Designing a minibinder against riboflavin synthase

The target is riboflavin synthase from an Acidobacteriota bacterium.

Target sequence: MFTGIISHVGRIAGREVRGDGATLRIASSVVHDSLGRGESLAVAGVCLTVESWDDIAFKVTVSPETLRRTRLGHLAPGQKVNLERALRAGDRMGGHIVQGHVDGLGCVRSVRSEGVSRILSLAAPAGLRPHLVDRGSVAVDGVSLTVTAVDAGGFEVTLIPETLRQTTLVDLKAGDTVNLEADMVSRYLANHLRFMNGEDESGSAASWLAAGGT

Starting binder sequence: SDDQWFDDLWDFFDRSIRGILTRRERRRIRRRLRRPFRALIRNAGDDAADADRIIRTLIPLYLRFVVEILRGR

Folding the sequences together gives this model.
Amino acid sequence: MFTGIISHVGRIAGREVRGDGATLRIASSVVHDSLGRGESLAVAGVCLTVESWDDIAFKVTVSPETLRRTRLGHLAPGQKVNLERALRAGDRMGGHIVQGHVDGLGCVRSVRSEGVSRILSLAAPAGLRPHLVDRGSVAVDGVSLTVTAVDAGGFEVTLIPETLRQTTLVDLKAGDTVNLEADMVSRYLANHLRFMNGEDESGSAASWLAAGGT
Amino acid sequence: SDDQWFDDLWDFFDRSIRGILTRRERRRIRRRLRRPFRALIRNAGDDAADADRIIRTLIPLYLRFVVEILRGR
């Protein structure tokens, strides 16, 4: 479980093909913060398992499905990625509920300044758009953001100075691809209200609650 | 403290429903979640696995309470 609050930025140091999947070597100061073997860590919003590390970098293995569905399949050495460690009991909790399960790819339509902030306009896949709600939450490359506008093809978010300083989002420009994860509450309510309005009897309340808890 | 962690966890859940429910409705959910939360943390540690288990257990209850309010409008 994650929050979408980024603590480290890493760089791709290497990529090794392993069958249909790949191993990524990611350079980051996070390796100095008592990493554990088997620890969950979000890489650009993708929940992965730390396999090993040295004084410079850590390694993760990425499944073929994850390579196809996320930006991780197209990362090259030198590219930056947002990093977040899995939430622990007693941790401060900013952001929103982020599972680290990317729903699809967005595309930057435009970036414009508004005072000290930037307005990021994103195209979103048709299957994701119903779950993007004005004033709702979304994770963009693992960063928790508030949706400030929606339209037929996508949405807008505001990048405040702290987000620009602490994340890879400062480097975004028109045409760039990003990982998107919808708020799981918005997804659950959309699915649940569809069943209520359609009068479908496809599951019990317990079944829907269990599925919504992913 | 356990009470502080519940307050932080509630703020975490609340951010997802501020645009959907009124302040009074959100307070009703908060009150209903406190007892299940206390039951779950009684024997829990502070590692990521225990935090994940507690949050995943509370999510279905939280979502049920949200739906109950929406149905009662």

Every structure and binding outcome here comes from computation, not from experiment.

Is binding tighter or looser after the binder changes Q4R and R64K?

Prediction: Neither, really. In helix 1, Q4 has no lasting contact, whereas R4 rests against target R92, bringing like charges together. Position 64, in helix 3, stays clear of the target either way. The binder shifts, trading some contacts for others, and the starting design stays.

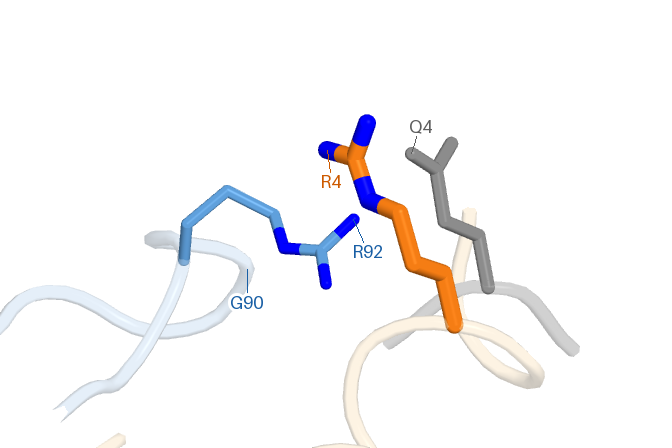
Q4R near target G90 and R92, with the old side chain in gray, the new one in orange and target residues in blue. In every panel, a dashed line is a polar contact in that particular model; the description keeps to bonds found in a majority of the models.

Consider F12A with R56F. Does this raise, lower, or preserve binding?

Prediction: Raises it. In helix 1, F12 lies against target T3, M93 and G95 to I97, while A12 only grazes M93 and I97. In helix 3, position 56 meets target M1 with either side chain. The binder repositions, and its D8 gains a hydrogen bond to the target's M93 backbone. Removing the ring may let helix 1 settle better, though either change could be responsible. Both carry forward.

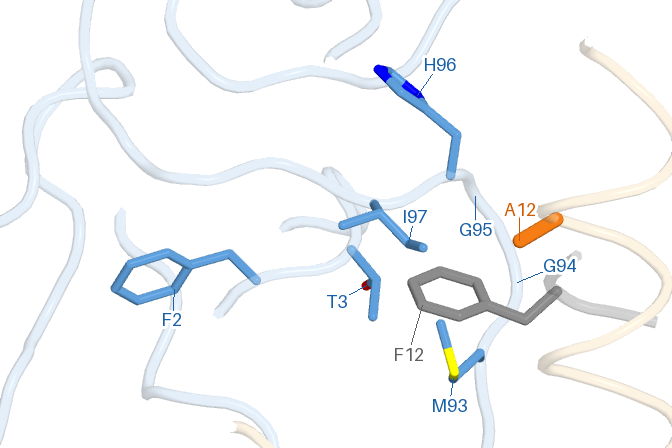
F12A beside target T3, M93, H96 and I97.

Are Q4D and F56D bad news for binding?

Prediction: Yes, very bad news. Binder Q4 had been touching target R92, and F56 target M1, but this mutant has no reliable docked arrangement. Putting a short, charged aspartate beside a greasy methionine may be costly, though the two changes cannot be separated. Both are dropped.

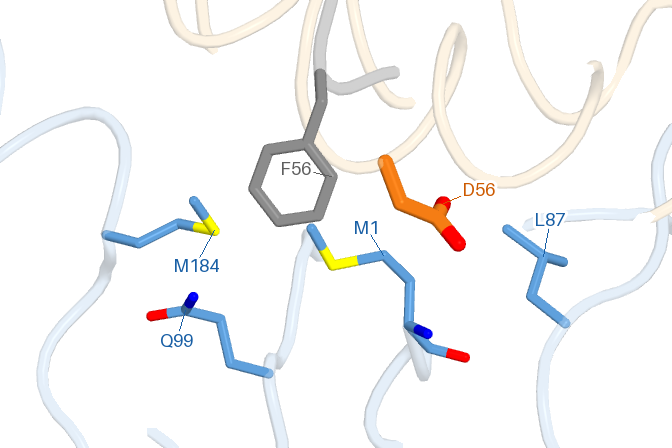
F56D, laid onto the earlier design's pose, near target M1, L87, Q99 and M184.

Tighter or looser after W5F and D52E?

Prediction: Tighter. In helix 1, F5 keeps tryptophan's contacts with target A89, G90 and M93, gives up a hydrogen bond to the D91 backbone, and reaches L87. In helix 3, E52 still touches target M1 but lacks aspartate's hydrogen bond to its backbone. Binder L9 and A12 now press on target I97. Better nonpolar packing may outweigh the lost bonds, and the pair joins the best design so far.

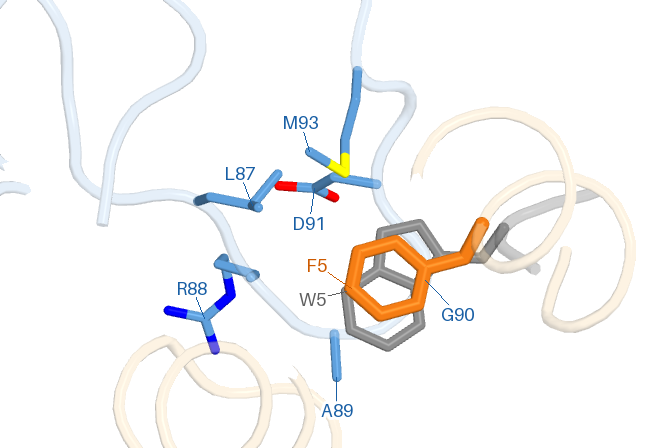
W5F against the target loop from L87 to M93.

What do F5L and Y62F do to binding?

Prediction: They lower it. Of the target residues that binder F5 covers, L87, A89, G90 and M93, leucine retains only A89. Position 62, in helix 3, meets target V185 with or without its hydroxyl. Binder D46 also loses its bonds to target R88. The missing ring at 5 is the likelier cause, and neither change is kept.

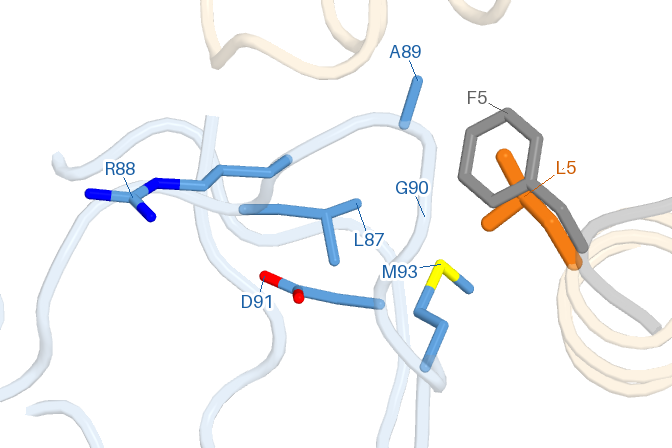
F5L near target L87, A89, G90 and M93.

Would D8H and F56I be bad news?

Prediction: Yes, by a wide margin. Binder D8, in helix 1, forms a salt bridge with target R92 and a hydrogen bond to the M93 backbone. Histidine touches both residues but makes neither bond. I56 keeps target M1 but loses the contact F56 has with M184. Losing aspartate's polar bonds plausibly matters, although I56 may contribute. The mutant is set aside.

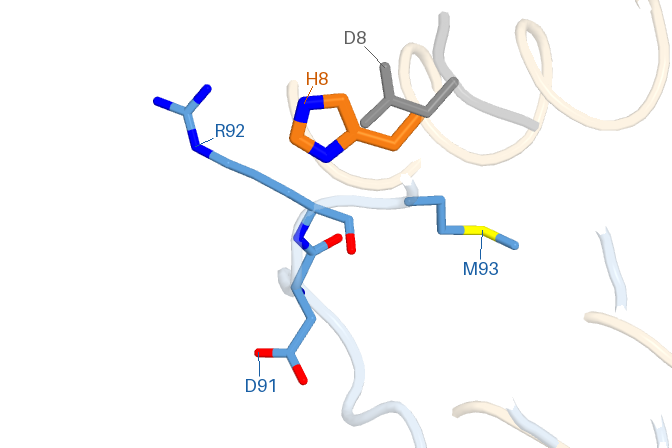
D8H beside target D91, R92 and M93.

Is binding tighter or looser with A48T?

Prediction: Neither, really. Near the start of helix 3, binder A48 only brushes target A86, L87 and R88. The larger threonine settles against A86 and L87, but the added contact brings no clear benefit, so alanine stays.

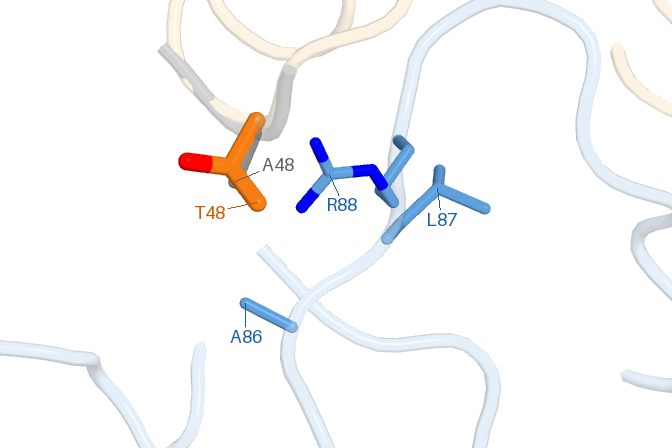
A48T next to target A86, L87 and R88.

Consider D8Y with I20M. Is binding raised, lowered, or preserved?

Prediction: Lowered. Binder Y8 reaches target T3, L87, M93, G94 and H96 and hydrogen-bonds to the H96 backbone, but the salt bridge to R92 is gone. Binder F5 and L9 also lose touch with target M93, suggesting that the ring displaces its neighbors. In a binder loop, M20 gives up isoleucine's contact with target L209 and only skims L189 and L193. Neither change carries forward.

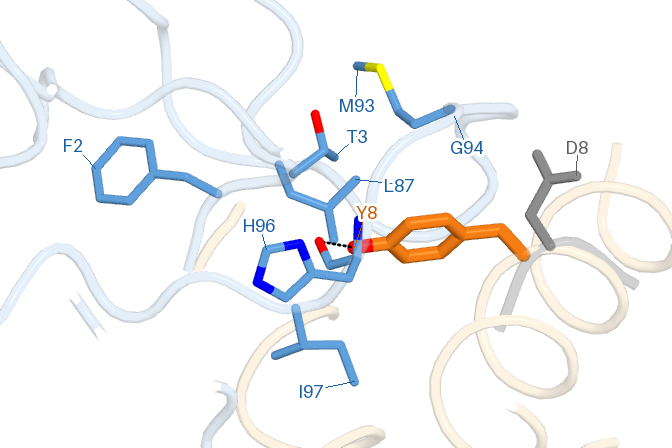
D8Y among target T3, L87, M93, G94 and H96.

Do A51L and R73T spell bad news for binding?

Prediction: Yes, very bad news. In helix 3, L51 meets the same target residues as alanine, L87, R88 and A89, but binder F5 loses A89 and G90. At the binder's tail, R73 has only a faint contact with the target's last residues, and T73 has none that lasts. Leucine probably crowds the loop that F5 rests on. Both changes are discarded.

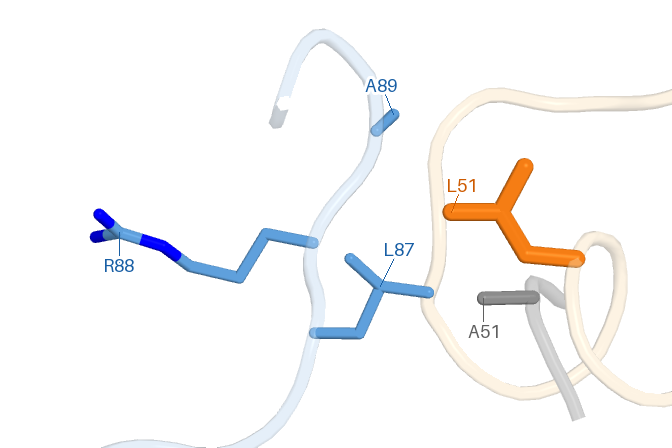
A51L against target L87, R88 and A89.

Tighter or looser after I55R?

Prediction: Far looser. Binder I55, in helix 3, nestles against target M1 and I97. With arginine there, the model finds no dependable placement for the binder. This nonpolar patch probably cannot accommodate a long, charged side chain, so isoleucine remains.

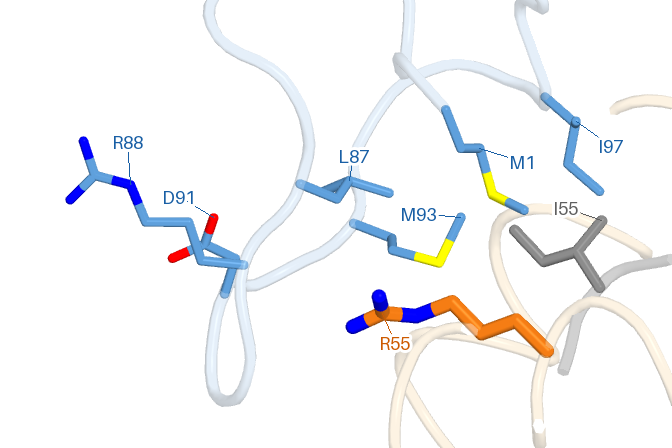
I55R near target M1, M93 and I97.

Does F56R raise, lower, or preserve binding?

Prediction: Preserves it. Restoring the binder's original arginine keeps the contact with target M1 and loses M184, while binder S16 and R18 pick up hydrogen bonds to target D183 and the R135 backbone. Arginine's long carbon stem may stand in for the ring. This hints that F12A drove the earlier predicted gain, although the surrounding design has since changed. F56 stays.

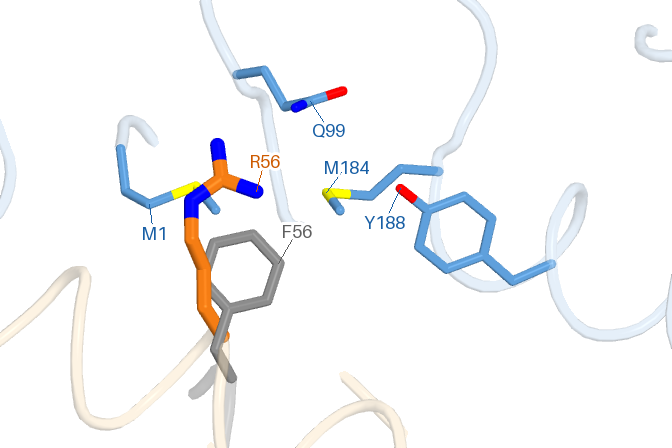
F56R near target M1, Q99, M184 and Y188.

Might A48P be bad news for binding?

Prediction: No, it's good news. Binder P48 sits against target A86 and R88, which alanine hardly reaches. However, binder D46 loses its salt bridge to target R88, and D47 its backbone hydrogen bond to target A89. Contacts alone do not explain the gain, especially since threonine also adds contact here. Proline often suits a helix's first turn and may steady this one. The mutant becomes the best design so far.

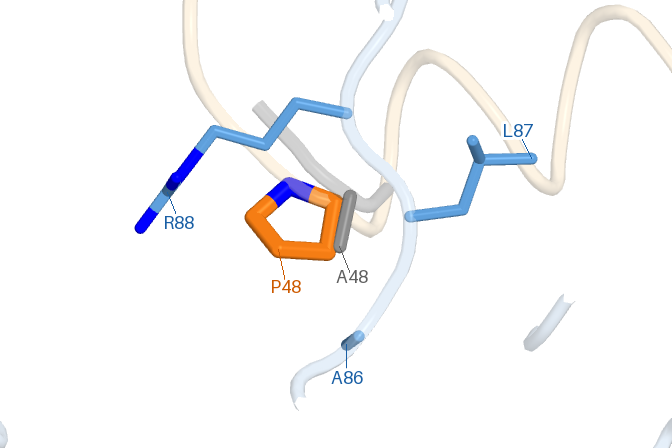
A48P beside target A86, L87 and R88.

Is binding tighter or looser after A51K?

Prediction: Much looser. Binder A51 fits against target L87, R88 and A89, whereas lysine leaves them and just grazes G90 and D91. The binder shifts, its F5 loses target L87 and A89, and its S1 loses a backbone hydrogen bond to target G90. As with leucine, there seems to be too little room. Alanine is retained.

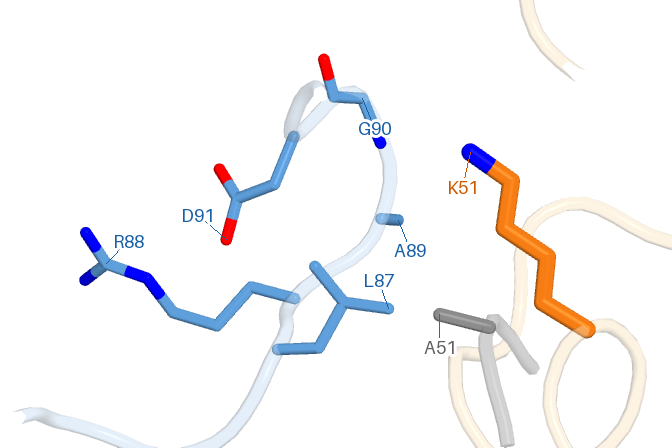
A51K along the target loop from L87 to D91.

Consider Q4E with D46P. What happens to binding?

Prediction: It is preserved. Binder E4 keeps glutamine's contact with target R92 and adds a salt bridge. In the loop before helix 3, position 46 makes only glancing contact with target R88 before and after. Mutants with either charge at position 4 have now come out level, suggesting that charge there counts for little. Neither change is adopted.

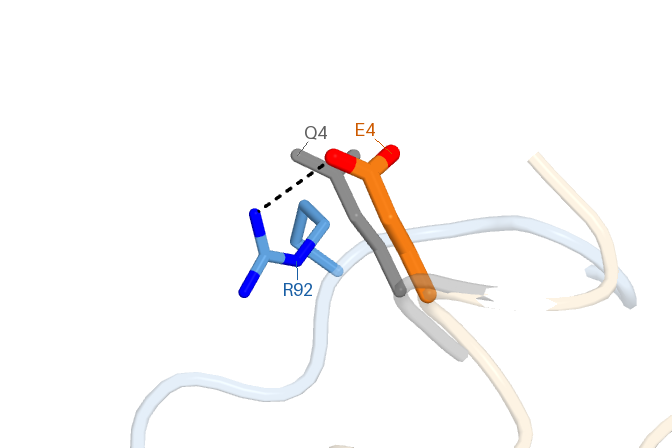
Q4E next to target R92.

Are F5L and D8L bad news for binding?

Prediction: Yes, and markedly so. Binder L5 keeps target A89 and M93 but loses L87 and G90. L8 meets target M93, H96 and I97, yet cannot form aspartate's salt bridge or hydrogen bond. The binder shifts, and its L9 and F13 come away from target M93 and I97, respectively. Extra hydrophobic contact at 8 apparently cannot make up for these losses, and both changes are dropped.

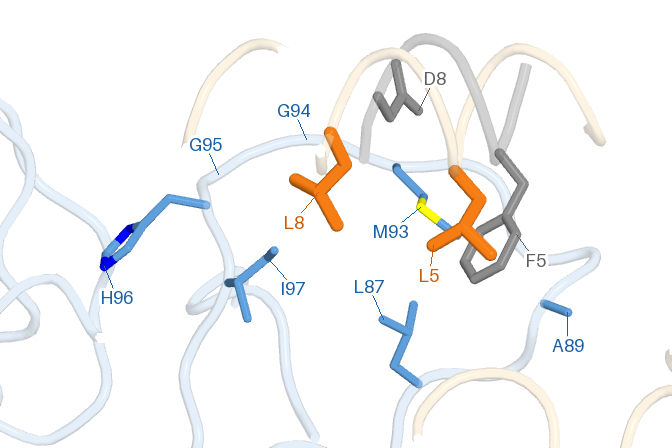
F5L and D8L near target L87, A89, M93, H96 and I97.

The best design overall carries W5F, F12A, A48P, D52E and R56F. It is predicted to bind far better than the starting design, with a confidently modelled interface.

Final binder sequence: SDDQFFDDLWDAFDRSIRGILTRRERRRIRRRLRRPFRALIRNAGDDPADAERIIFTLIPLYLRFVVEILRGR

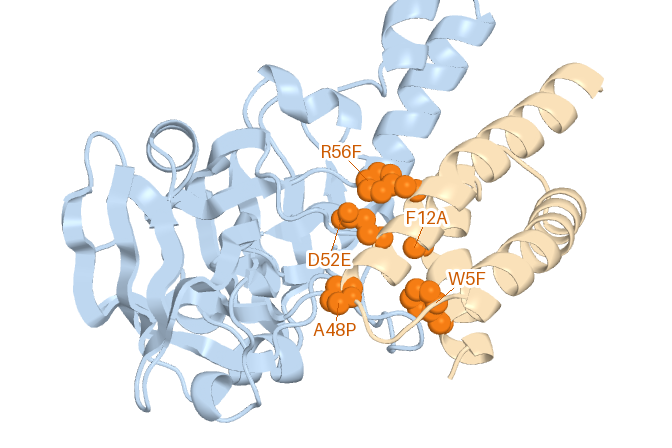
The final complex, with the target in pale blue, the binder in pale orange and side chains that differ from the start as orange spheres.

What does this target want from a binder? In helix 1, the predictions favor phenylalanine at 5, covering target L87, A89, G90 and M93, and aspartate at 8, bonding to target R92 and the M93 backbone. They probably also favor a small residue at 12, between the nonpolar L9 and F13, all of which meet target I97.

In helix 3, they favor proline at 48 and alanine at 51 against the target's A86 to A89 stretch, and isoleucine at 55 against target M1 and I97. Position 56 accepts phenylalanine or arginine, and glutamate at 52 is supported only together with F5. Binder I59, Y62, L63 and V67 line the target helix from V185 to M196, though none is tested alone.

The predictions argue most directly against lysine at 51 and arginine at 55. With less certainty, because the changes come in pairs, they also disfavor leucine at 5 or 51, aspartate or isoleucine at 56, and trading the aspartate at 8 for a bulkier, uncharged side chain.